Side-chain swaps in a minibinder against ribosomal protein bS20

The target was small ribosomal subunit protein bS20 from Planctomycetota.

Target sequence: MPNTQSSKKRLRQNGKLRLRNRATKSNMRSTIRSVREAAKEGDAEKAQTAFRIAVKKLDQAASKNVIHKNAAARTKSRLSKLVKEAGAKA

Starting binder sequence: SDQEKEILSLFAELIVEGYKSAKEKGVFSESNFLKILANSLDFIGPDSESDEEKLEELAERLIEAIEKDLSPEEFEKEAEKLLEEILNQ

Structure prediction before any mutation:
């Protein structure tokens, strides 16, 4: 298969689509960061509030077929465990 | 960092699940795979952090991996290997 460089060019062009979305949506990176930071601080209420926001974003994206529902479920599971473990240590 | 690991893990999972689904449904193509990549990057969104270069590198390596025409299980293992390599940079 001779097209590895062509595929890499297509990936770089698709970065433009990613930049367009920055202006119009809450970004999942900051949502995940809020969960992780609240969990690291041991603030169970803040972590649960941030987790509820993350779950809504993941579920909405899955329902619109933006992401696969299995990937949403796995990420929700990991964040839920993080929140539970951090709360237990607080 | 732990945030970087979570973002890269989410990205890898989005790509692996998309790959598995397309292969299982018999609709896999390079065009469909690139759409899965673009949608995953759009979902993860913008960031001022340094992990965007690692995301792009992981995506490039996953594109290279599709040339191997891997089974869904083999692709998942390859993606996990590539993720670990990038996180250990």
């Amino acid at each position: 298969m001779p097209n590895t460089q062509s595929s890499k060019k297509r990936l770089r062009q698709n970065g433009k689509l990613r930049l367009r979305n920055r202006a119009t949506k809450s970004n999942m990176r900051s949502t995940i960061r809020s969960v992780r930071e609240a969990a690291k601080e041991g603030d169970a209420e803040k972590a649960q509030t941030a987790f509820r926001i993350a779950v809504k974003k993941l579920d909405q994206a899955a329902s619109k077929n933006v992401i696969h529902k299995n990937a949403a479920a796995r990420t929700k599971s990991r964040l839920s465990k993080l929140v539970k473990e951090a709360g237990a240590k607080a | 960092s732990d945030q970087e690991k979570e973002i890269l893990s989410l990205f890898a999972e989005l790509i692996v699940e998309g790959y598995k689904s397309a292969k299982e449904k018999g609709v896999f193509s390079e065009s469909n795979f690139l759409k899965i990549l673009a949608n995953s990057l759009d979902f993860i969104g913008p960031d001022s952090e340094s992990d965007e270069e690692k995301l792009e590198e992981l995506a490039e390596r996953l594109i290279e991996a599709i040339e191997k025409d891997l089974s869904p299980e083999e692709f998942e293992k390859e993606a996990e290997k590539l993720l670990e390599e990038i996180l250990n940079q």

All structures and outcomes below were predicted by computation, and none was measured.

The first mutant combined I44K and A59L. Ile44, ending the binder's second helix, lay against the target's Arg29 and made backbone hydrogen bonds to Met28 and Arg29, while Ala59 in helix 3 grazed target Leu11. Computationally, this mutant bound far less favorably than the starting design, which remained the reference, the best design so far. No reliable pose emerged. A lysine beside the positive Arg29 may have been unwelcome, although either swap could have been responsible.

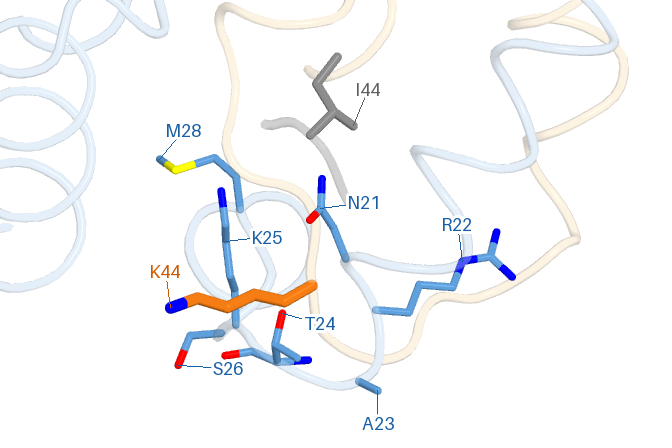
I44K, laid onto the reference pose near target Arg22, Lys25 and Met28, with the old side chain gray, the new one orange and target residues blue. Dashes in these pictures mark polar contacts in a single prediction; a bond that most other predictions lack is treated as absent in the text.

D2N and E6Q neutralized two acids in helix 1. Asp2 had formed a salt bridge with target Arg36, and Glu6 had paired with target Arg78 while touching Ile32. The swaps were evaluated for their effect on binding, and the prediction was unfavorable. The binder could not be placed with confidence, perhaps because amides attract arginines more weakly than carboxylates do.

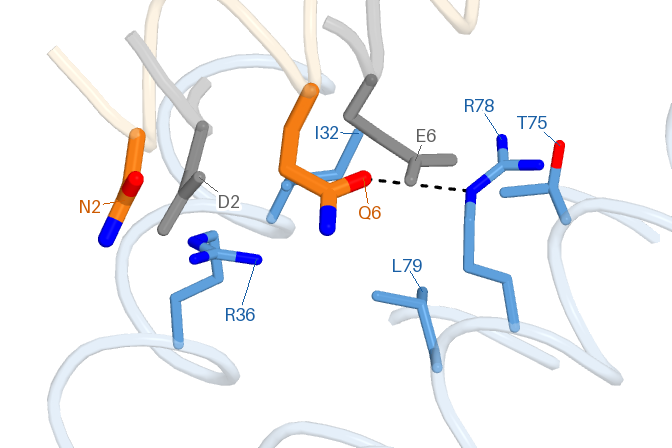
D2N and E6Q, with target Ile32, Arg36 and Arg78.

F43I and I44Q changed neighbors in helix 2. Phe43 had nestled among the target's Met28, Leu58, Ala61 and Ile67, with Ile44 holding the target backbone alongside. Predicted binding was severely impaired, and the pose was uncertain. A smaller side chain in that hydrophobic patch and a polar one next door could each have contributed.

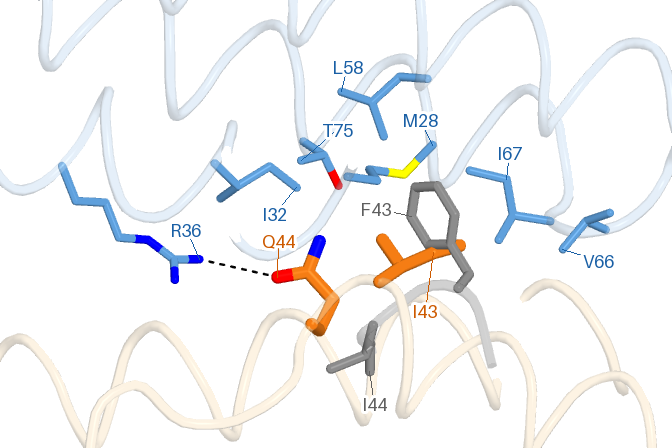
F43I and I44Q, with target Met28, Ile32, Leu58 and Ile67.

L34F enlarged a helix 2 residue that had no consistent contact with the target. In the model, this mutant bound comparably to the reference, and it was not kept. Phe34 reached target Leu11 and binder Pro46 met target Ala23, but Ile44 lost its backbone bond to target Met28. The gains and the loss may have cancelled.

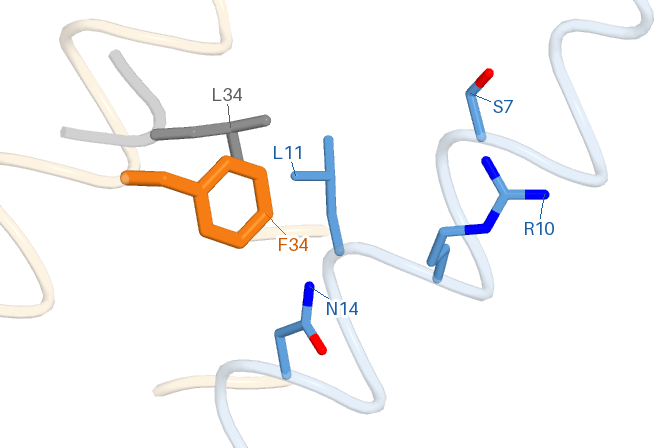
L34F, with target Arg10, Leu11 and Asn14.

P46I replaced a proline in the loop after helix 2 that only brushed target Arg29. The computed verdict on binding was strongly unfavorable, with no dependable pose. So faint a contact could not explain this, but proline restricts the backbone and may have shaped the loop for binding.

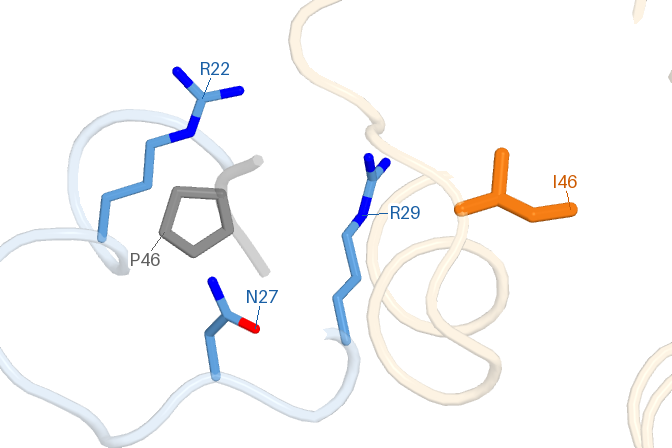
P46I, laid onto the reference pose near target Arg22, Asn27 and Arg29.

L14F came with A38Q. Leu14 in helix 1 had rested on the target's Ile67 and Ala71, whereas Ala38 in helix 2 had no regular partner. Modelled binding was greatly improved, and this mutant became the reference. Phe14 kept the same partners, while Gln38 lay against target Leu17 and Arg18 and hydrogen-bonded to the Arg18 backbone. Binder Glu6 and Glu13 also gained salt bridges to target Arg36 and Arg74, respectively. Fuller hydrophobic packing, the new hydrogen bond or both could have accounted for the gain.

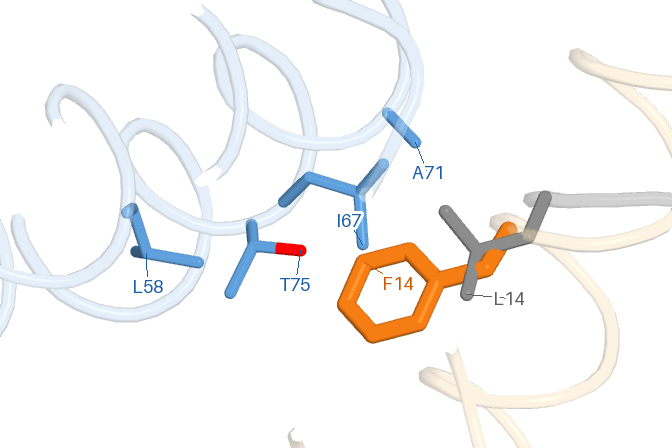
L14F, with target Leu58, Ile67, Ala71 and Thr75.

F43S removed the binder ring that now contacted the target's Met28, Lys57, Leu58, Ala61, Val66 and Ile67. Computationally, the mutant bound much less favorably than the reference and had no reliable pose. Made alone, this swap showed how much position 43 mattered, presumably because a small polar serine left the hydrophobic patch unfilled.

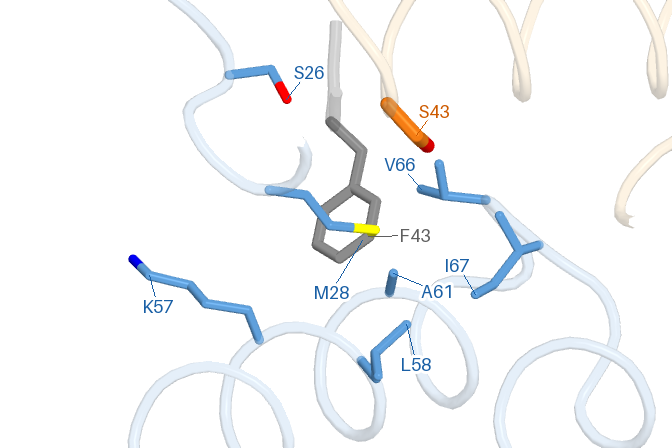
F43S, with target Met28, Leu58, Val66 and Ile67.

L10F, F43A and E56K spanned three helices. Leu10 had touched target Thr75, Phe43 had filled the hydrophobic patch, and Glu56 had met target Leu19 and paired with Arg20. When binding was evaluated, the prediction was strongly unfavorable, and no trustworthy pose was found. Losing the ring may have sufficed, though a lysine facing target Arg20 could have added repulsion.

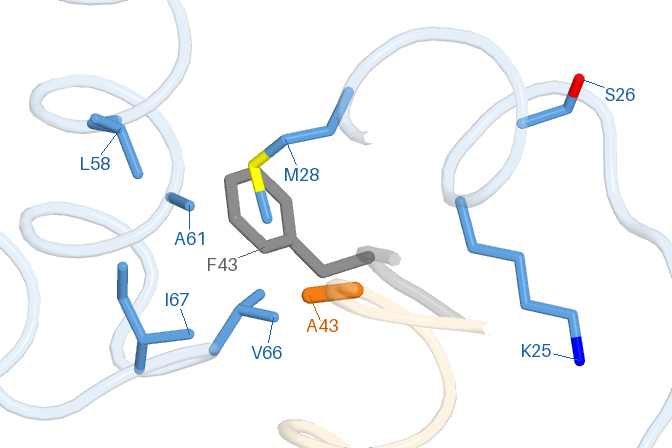
F43A, with target Met28, Leu58, Ala61 and Ile67.

L55M altered a helix 3 residue that skimmed the target's Arg22 and Arg29. Predicted binding was improved, and the swap joined the reference. Met55 itself only grazed Arg29. Binder Ile44 rearranged its hydrogen bonding to that arginine and stopped leaning on it, and Glu6 lost its bridge to target Arg78. These contacts did not explain the gain.

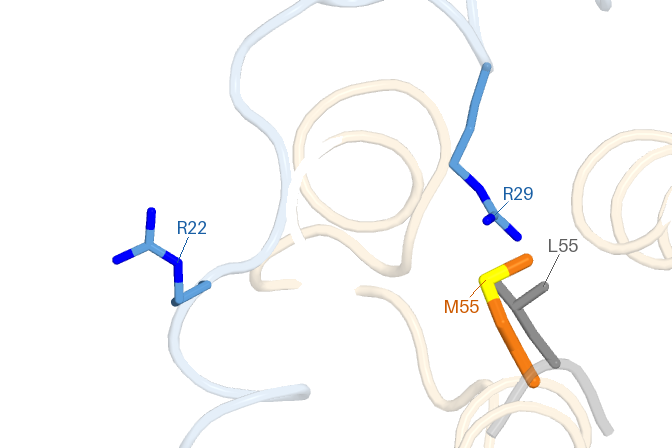
L55M, with target Arg22 and Arg29.

D51Q and M55E moved a negative charge from the loop to helix 3. Asp51 had no lasting contact in this reference, and Met55 lay just within reach of target Arg29. In the model, the mutant bound less favorably than the reference. Glu55 formed a salt bridge with Arg29 and Gln51 brushed it, so the contacts offered no clear reason. An added salt bridge evidently did not guarantee a better design.

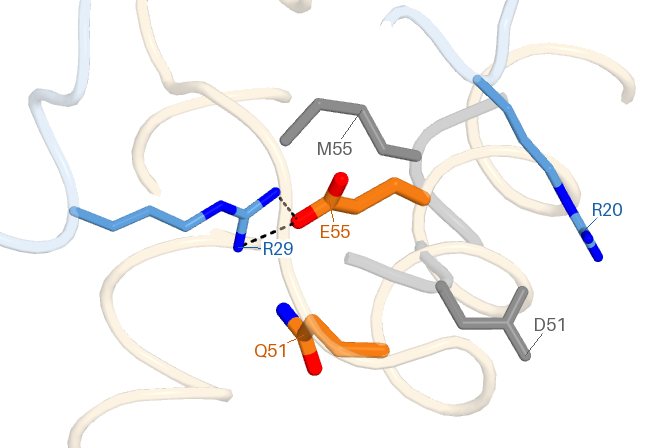
D51Q and M55E, with target Arg20 and Arg29.

G18W was paired with I44T. Gly18 in helix 1 had scarcely met target His68, and Ile44 had made a backbone hydrogen bond to target Arg29. Computed binding was severely impaired. The binder shifted, Trp18 found no steady partner, and Glu56 lost its bridge to target Arg20, although Thr44 bonded to the Arg29 backbone. A polar residue at binder position 44 again accompanied a large loss, but the bulky tryptophan could also have been the cause.

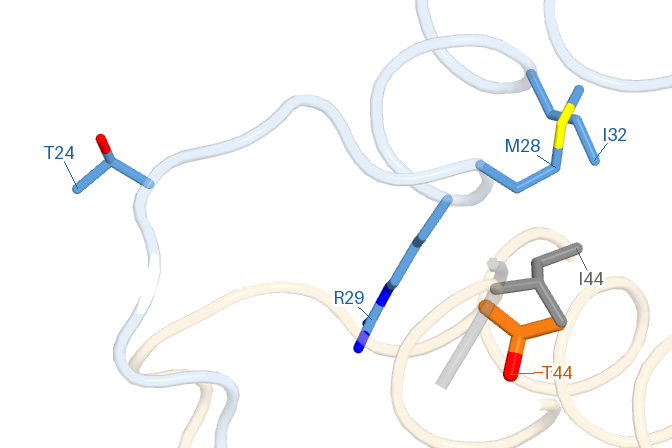
I44T, with target Met28, Arg29 and Ile32.

Q38W and L41Q lay in helix 2, where Gln38 now only grazed target Arg18 and Leu41 rested on target Leu19. The predicted effect on binding was unfavorable. The pose moved, leaving Trp38 in faint contact with target Leu11 and Arg18, and Gln41 with target Gly15 and Arg22. Probably neither made up for the lost packing between the leucines.

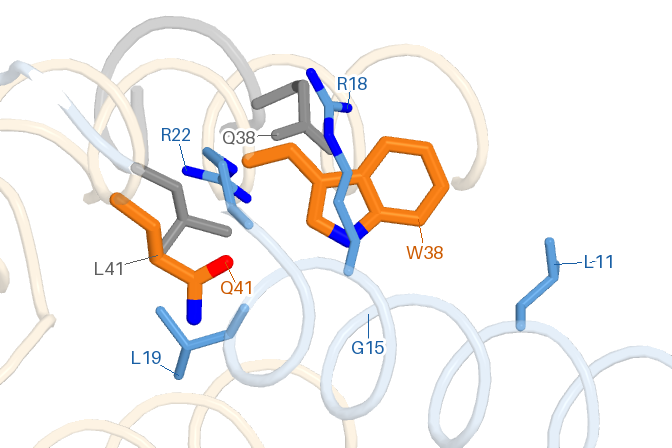
Q38W and L41Q, with target Leu11, Arg18, Leu19 and Arg22.

L10P and D51W replaced the helix 1 leucine on target Thr75 and a loop aspartate with no steady partner. Computationally, the mutant bound far less favorably than the reference and could not be reliably placed. Proline lacks the backbone hydrogen that a helix needs and may have distorted helix 1, though its effect was not isolated.

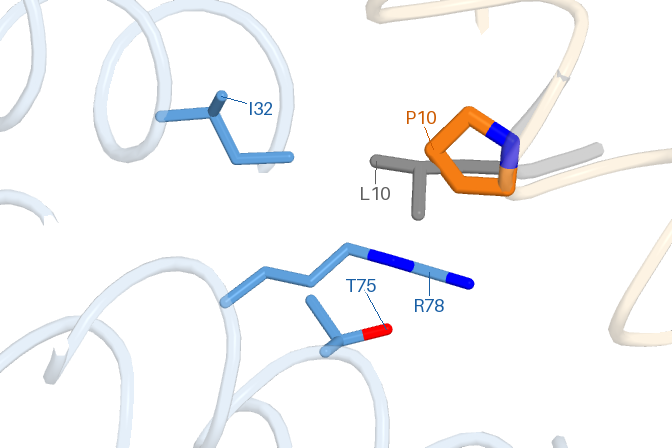
L10P, laid onto the reference pose near target Ile32, Thr75 and Arg78.

E6D shortened the acid paired with target Arg36, while Q38R replaced the glutamine grazing target Arg18. Modelled binding was greatly impaired. Yet Asp6 kept the bridge, Arg38 lay on target Leu19, and other binder acids gained bridges, although Ile44 lost its hydrogen bond to target Arg29. The contacts did not readily explain so large a drop; extra positive charge near an arginine-rich stretch of the target was one possibility.

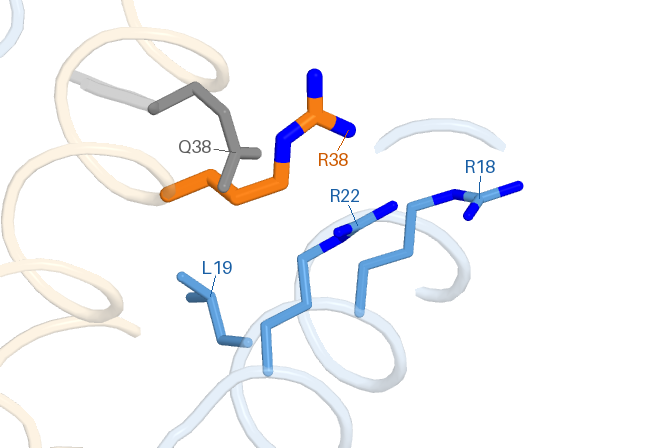
Q38R, with target Arg18, Leu19 and Arg22.

Q3A, Q38K and N39D came together. Gln3 in helix 1 had leaned on target Arg33, while in helix 2 Gln38 had brushed target Arg18 and Asn39 had met target Val66. The computed verdict on binding was unfavorable. In a shifted pose, Asp39 stayed on Val66, Ala3 only skimmed target Arg36, and Lys38 sat close to Arg18. Repulsion between those positive charges, or the packing lost with Gln3, may have been responsible.

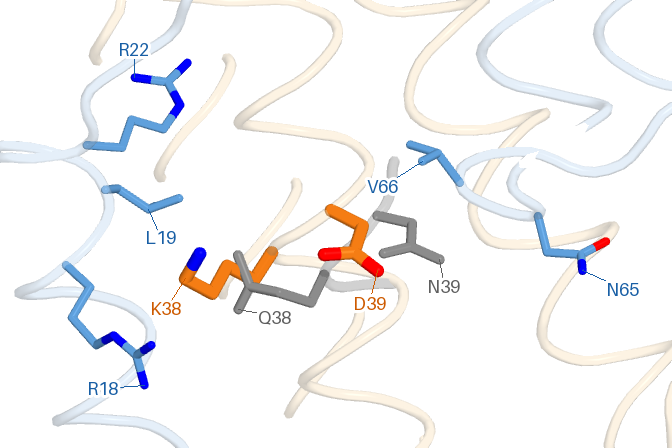
Q38K and N39D, with target Arg18 and Val66.

E13M, M55E and E60I followed. Glu13 in helix 1 had bridged the target's Arg74 and Arg78, Met55 had grazed target Arg29, and Glu60 in helix 3 had no consistent partner. In the model, this mutant bound more favorably than the reference and replaced it. The pose shifted, with Met13 lying along target Ala71, Arg74 and Arg78, and Ile60 against target Lys8. Binder Glu55 and Glu4 paired with Arg29, while binder Glu6 and Ser9 made polar contacts to Arg78. Arginine and lysine have long hydrocarbon stems that may have suited the new nonpolar residues, but no single swap could be credited.

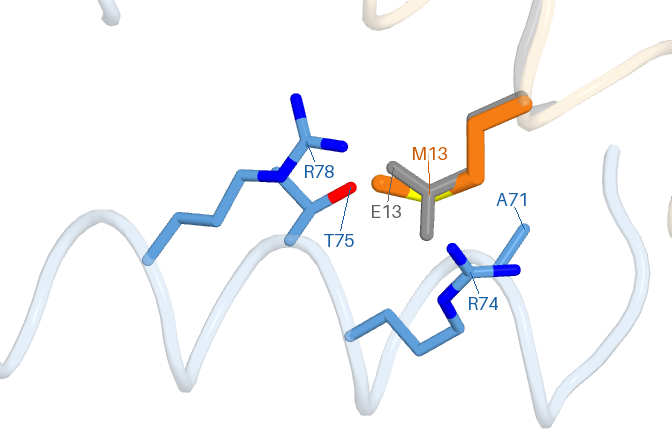
E13M, with target Ala71, Arg74 and Arg78.

F43W enlarged the ring in the target's hydrophobic patch, and G45Q added a side chain to a loop glycine whose backbone bonded to target Arg29. Predicted binding was impaired. Trp43 kept the same packing partners, and Gln45 kept its bond while reaching target Arg22 and Lys25. However, the backbone-to-backbone bonds from binder positions 43 and 44 to target Met28 and Arg29 disappeared, suggesting that added bulk at either site disturbed the close fit.

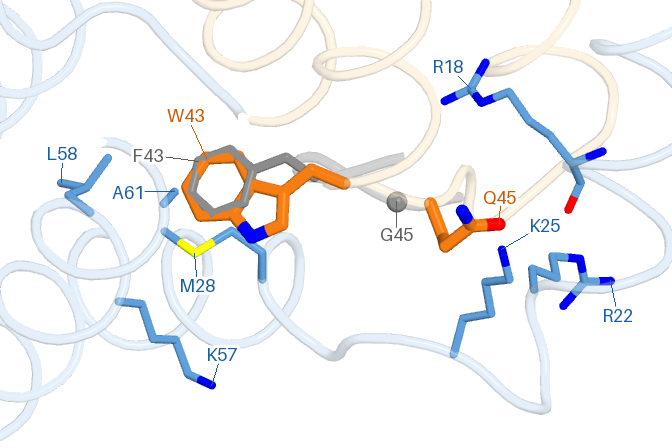
F43W and G45Q, with target Arg22, Lys25, Met28 and Leu58.

I7V trimmed a helix 1 residue resting on the target's Arg29 and Ile32, and E55M restored methionine where glutamate had bridged to Arg29. The predicted effect on binding was favorable, and both swaps were kept. As the pose shifted, Val7 stayed on Arg29, binder Leu10 took over contact with Ile32, and Met55 only brushed Arg29. A preference for methionine at 55 would agree with L55M, though repacking around Val7 may also have helped.

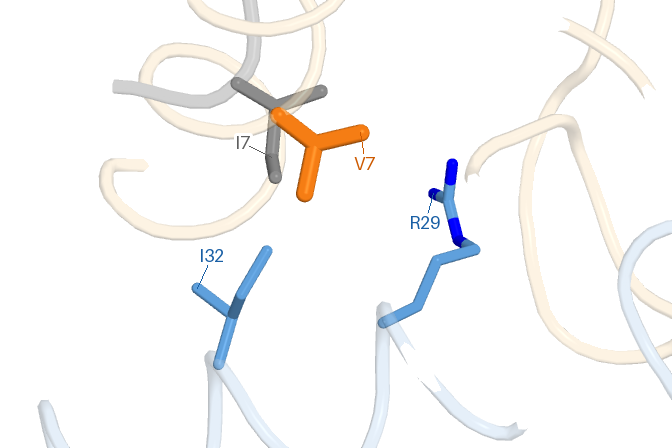
I7V, with target Arg29 and Ile32.

That mutant was the best overall, with a confidently modelled interface and far better predicted binding than the start. It carried I7V, E13M, L14F, A38Q, L55M and E60I.

Final binder sequence: SDQEKEVLSLFAMFIVEGYKSAKEKGVFSESNFLKILQNSLDFIGPDSESDEEKMEELAIRLIEAIEKDLSPEEFEKEAEKLLEEILNQ

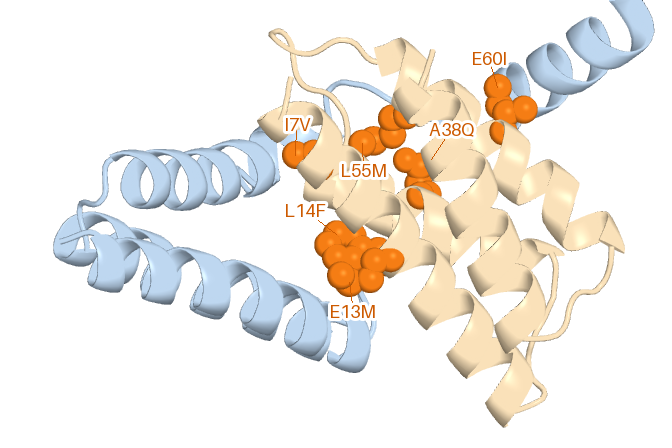
The final complex, with the target pale blue, the binder pale orange and the side chains that differ from the start as orange spheres.

Taken together, the predictions favored a binder anchored by Phe43 in the target patch of Met28, Leu58, Ala61, Val66 and Ile67. Beside it they favored the binder's Ile44, Gly45 and Pro46, which probably held its backbone against target Arg29. In helix 1 they favored nonpolar residues at 7, 10, 13 and 14, with acids such as Glu6 and Glu17 facing the target's arginines. Methionine was preferred to leucine at binder position 55, while support for Phe14, Gln38, Leu41 and Ile60 came only from combined swaps.

The predictions disfavored shrinking the binder's Phe43 or replacing Pro46 with isoleucine. Less certainly, since other swaps came along, they disfavored polar residues at 44, extra bulk at 43 or 45, positive charge at 38 or 56, proline within helix 1 and loss of the acids at 2 and 6. Although this target was rich in positive charge, the predictions appeared to favor close packing and a well-fitted backbone over additional salt bridges.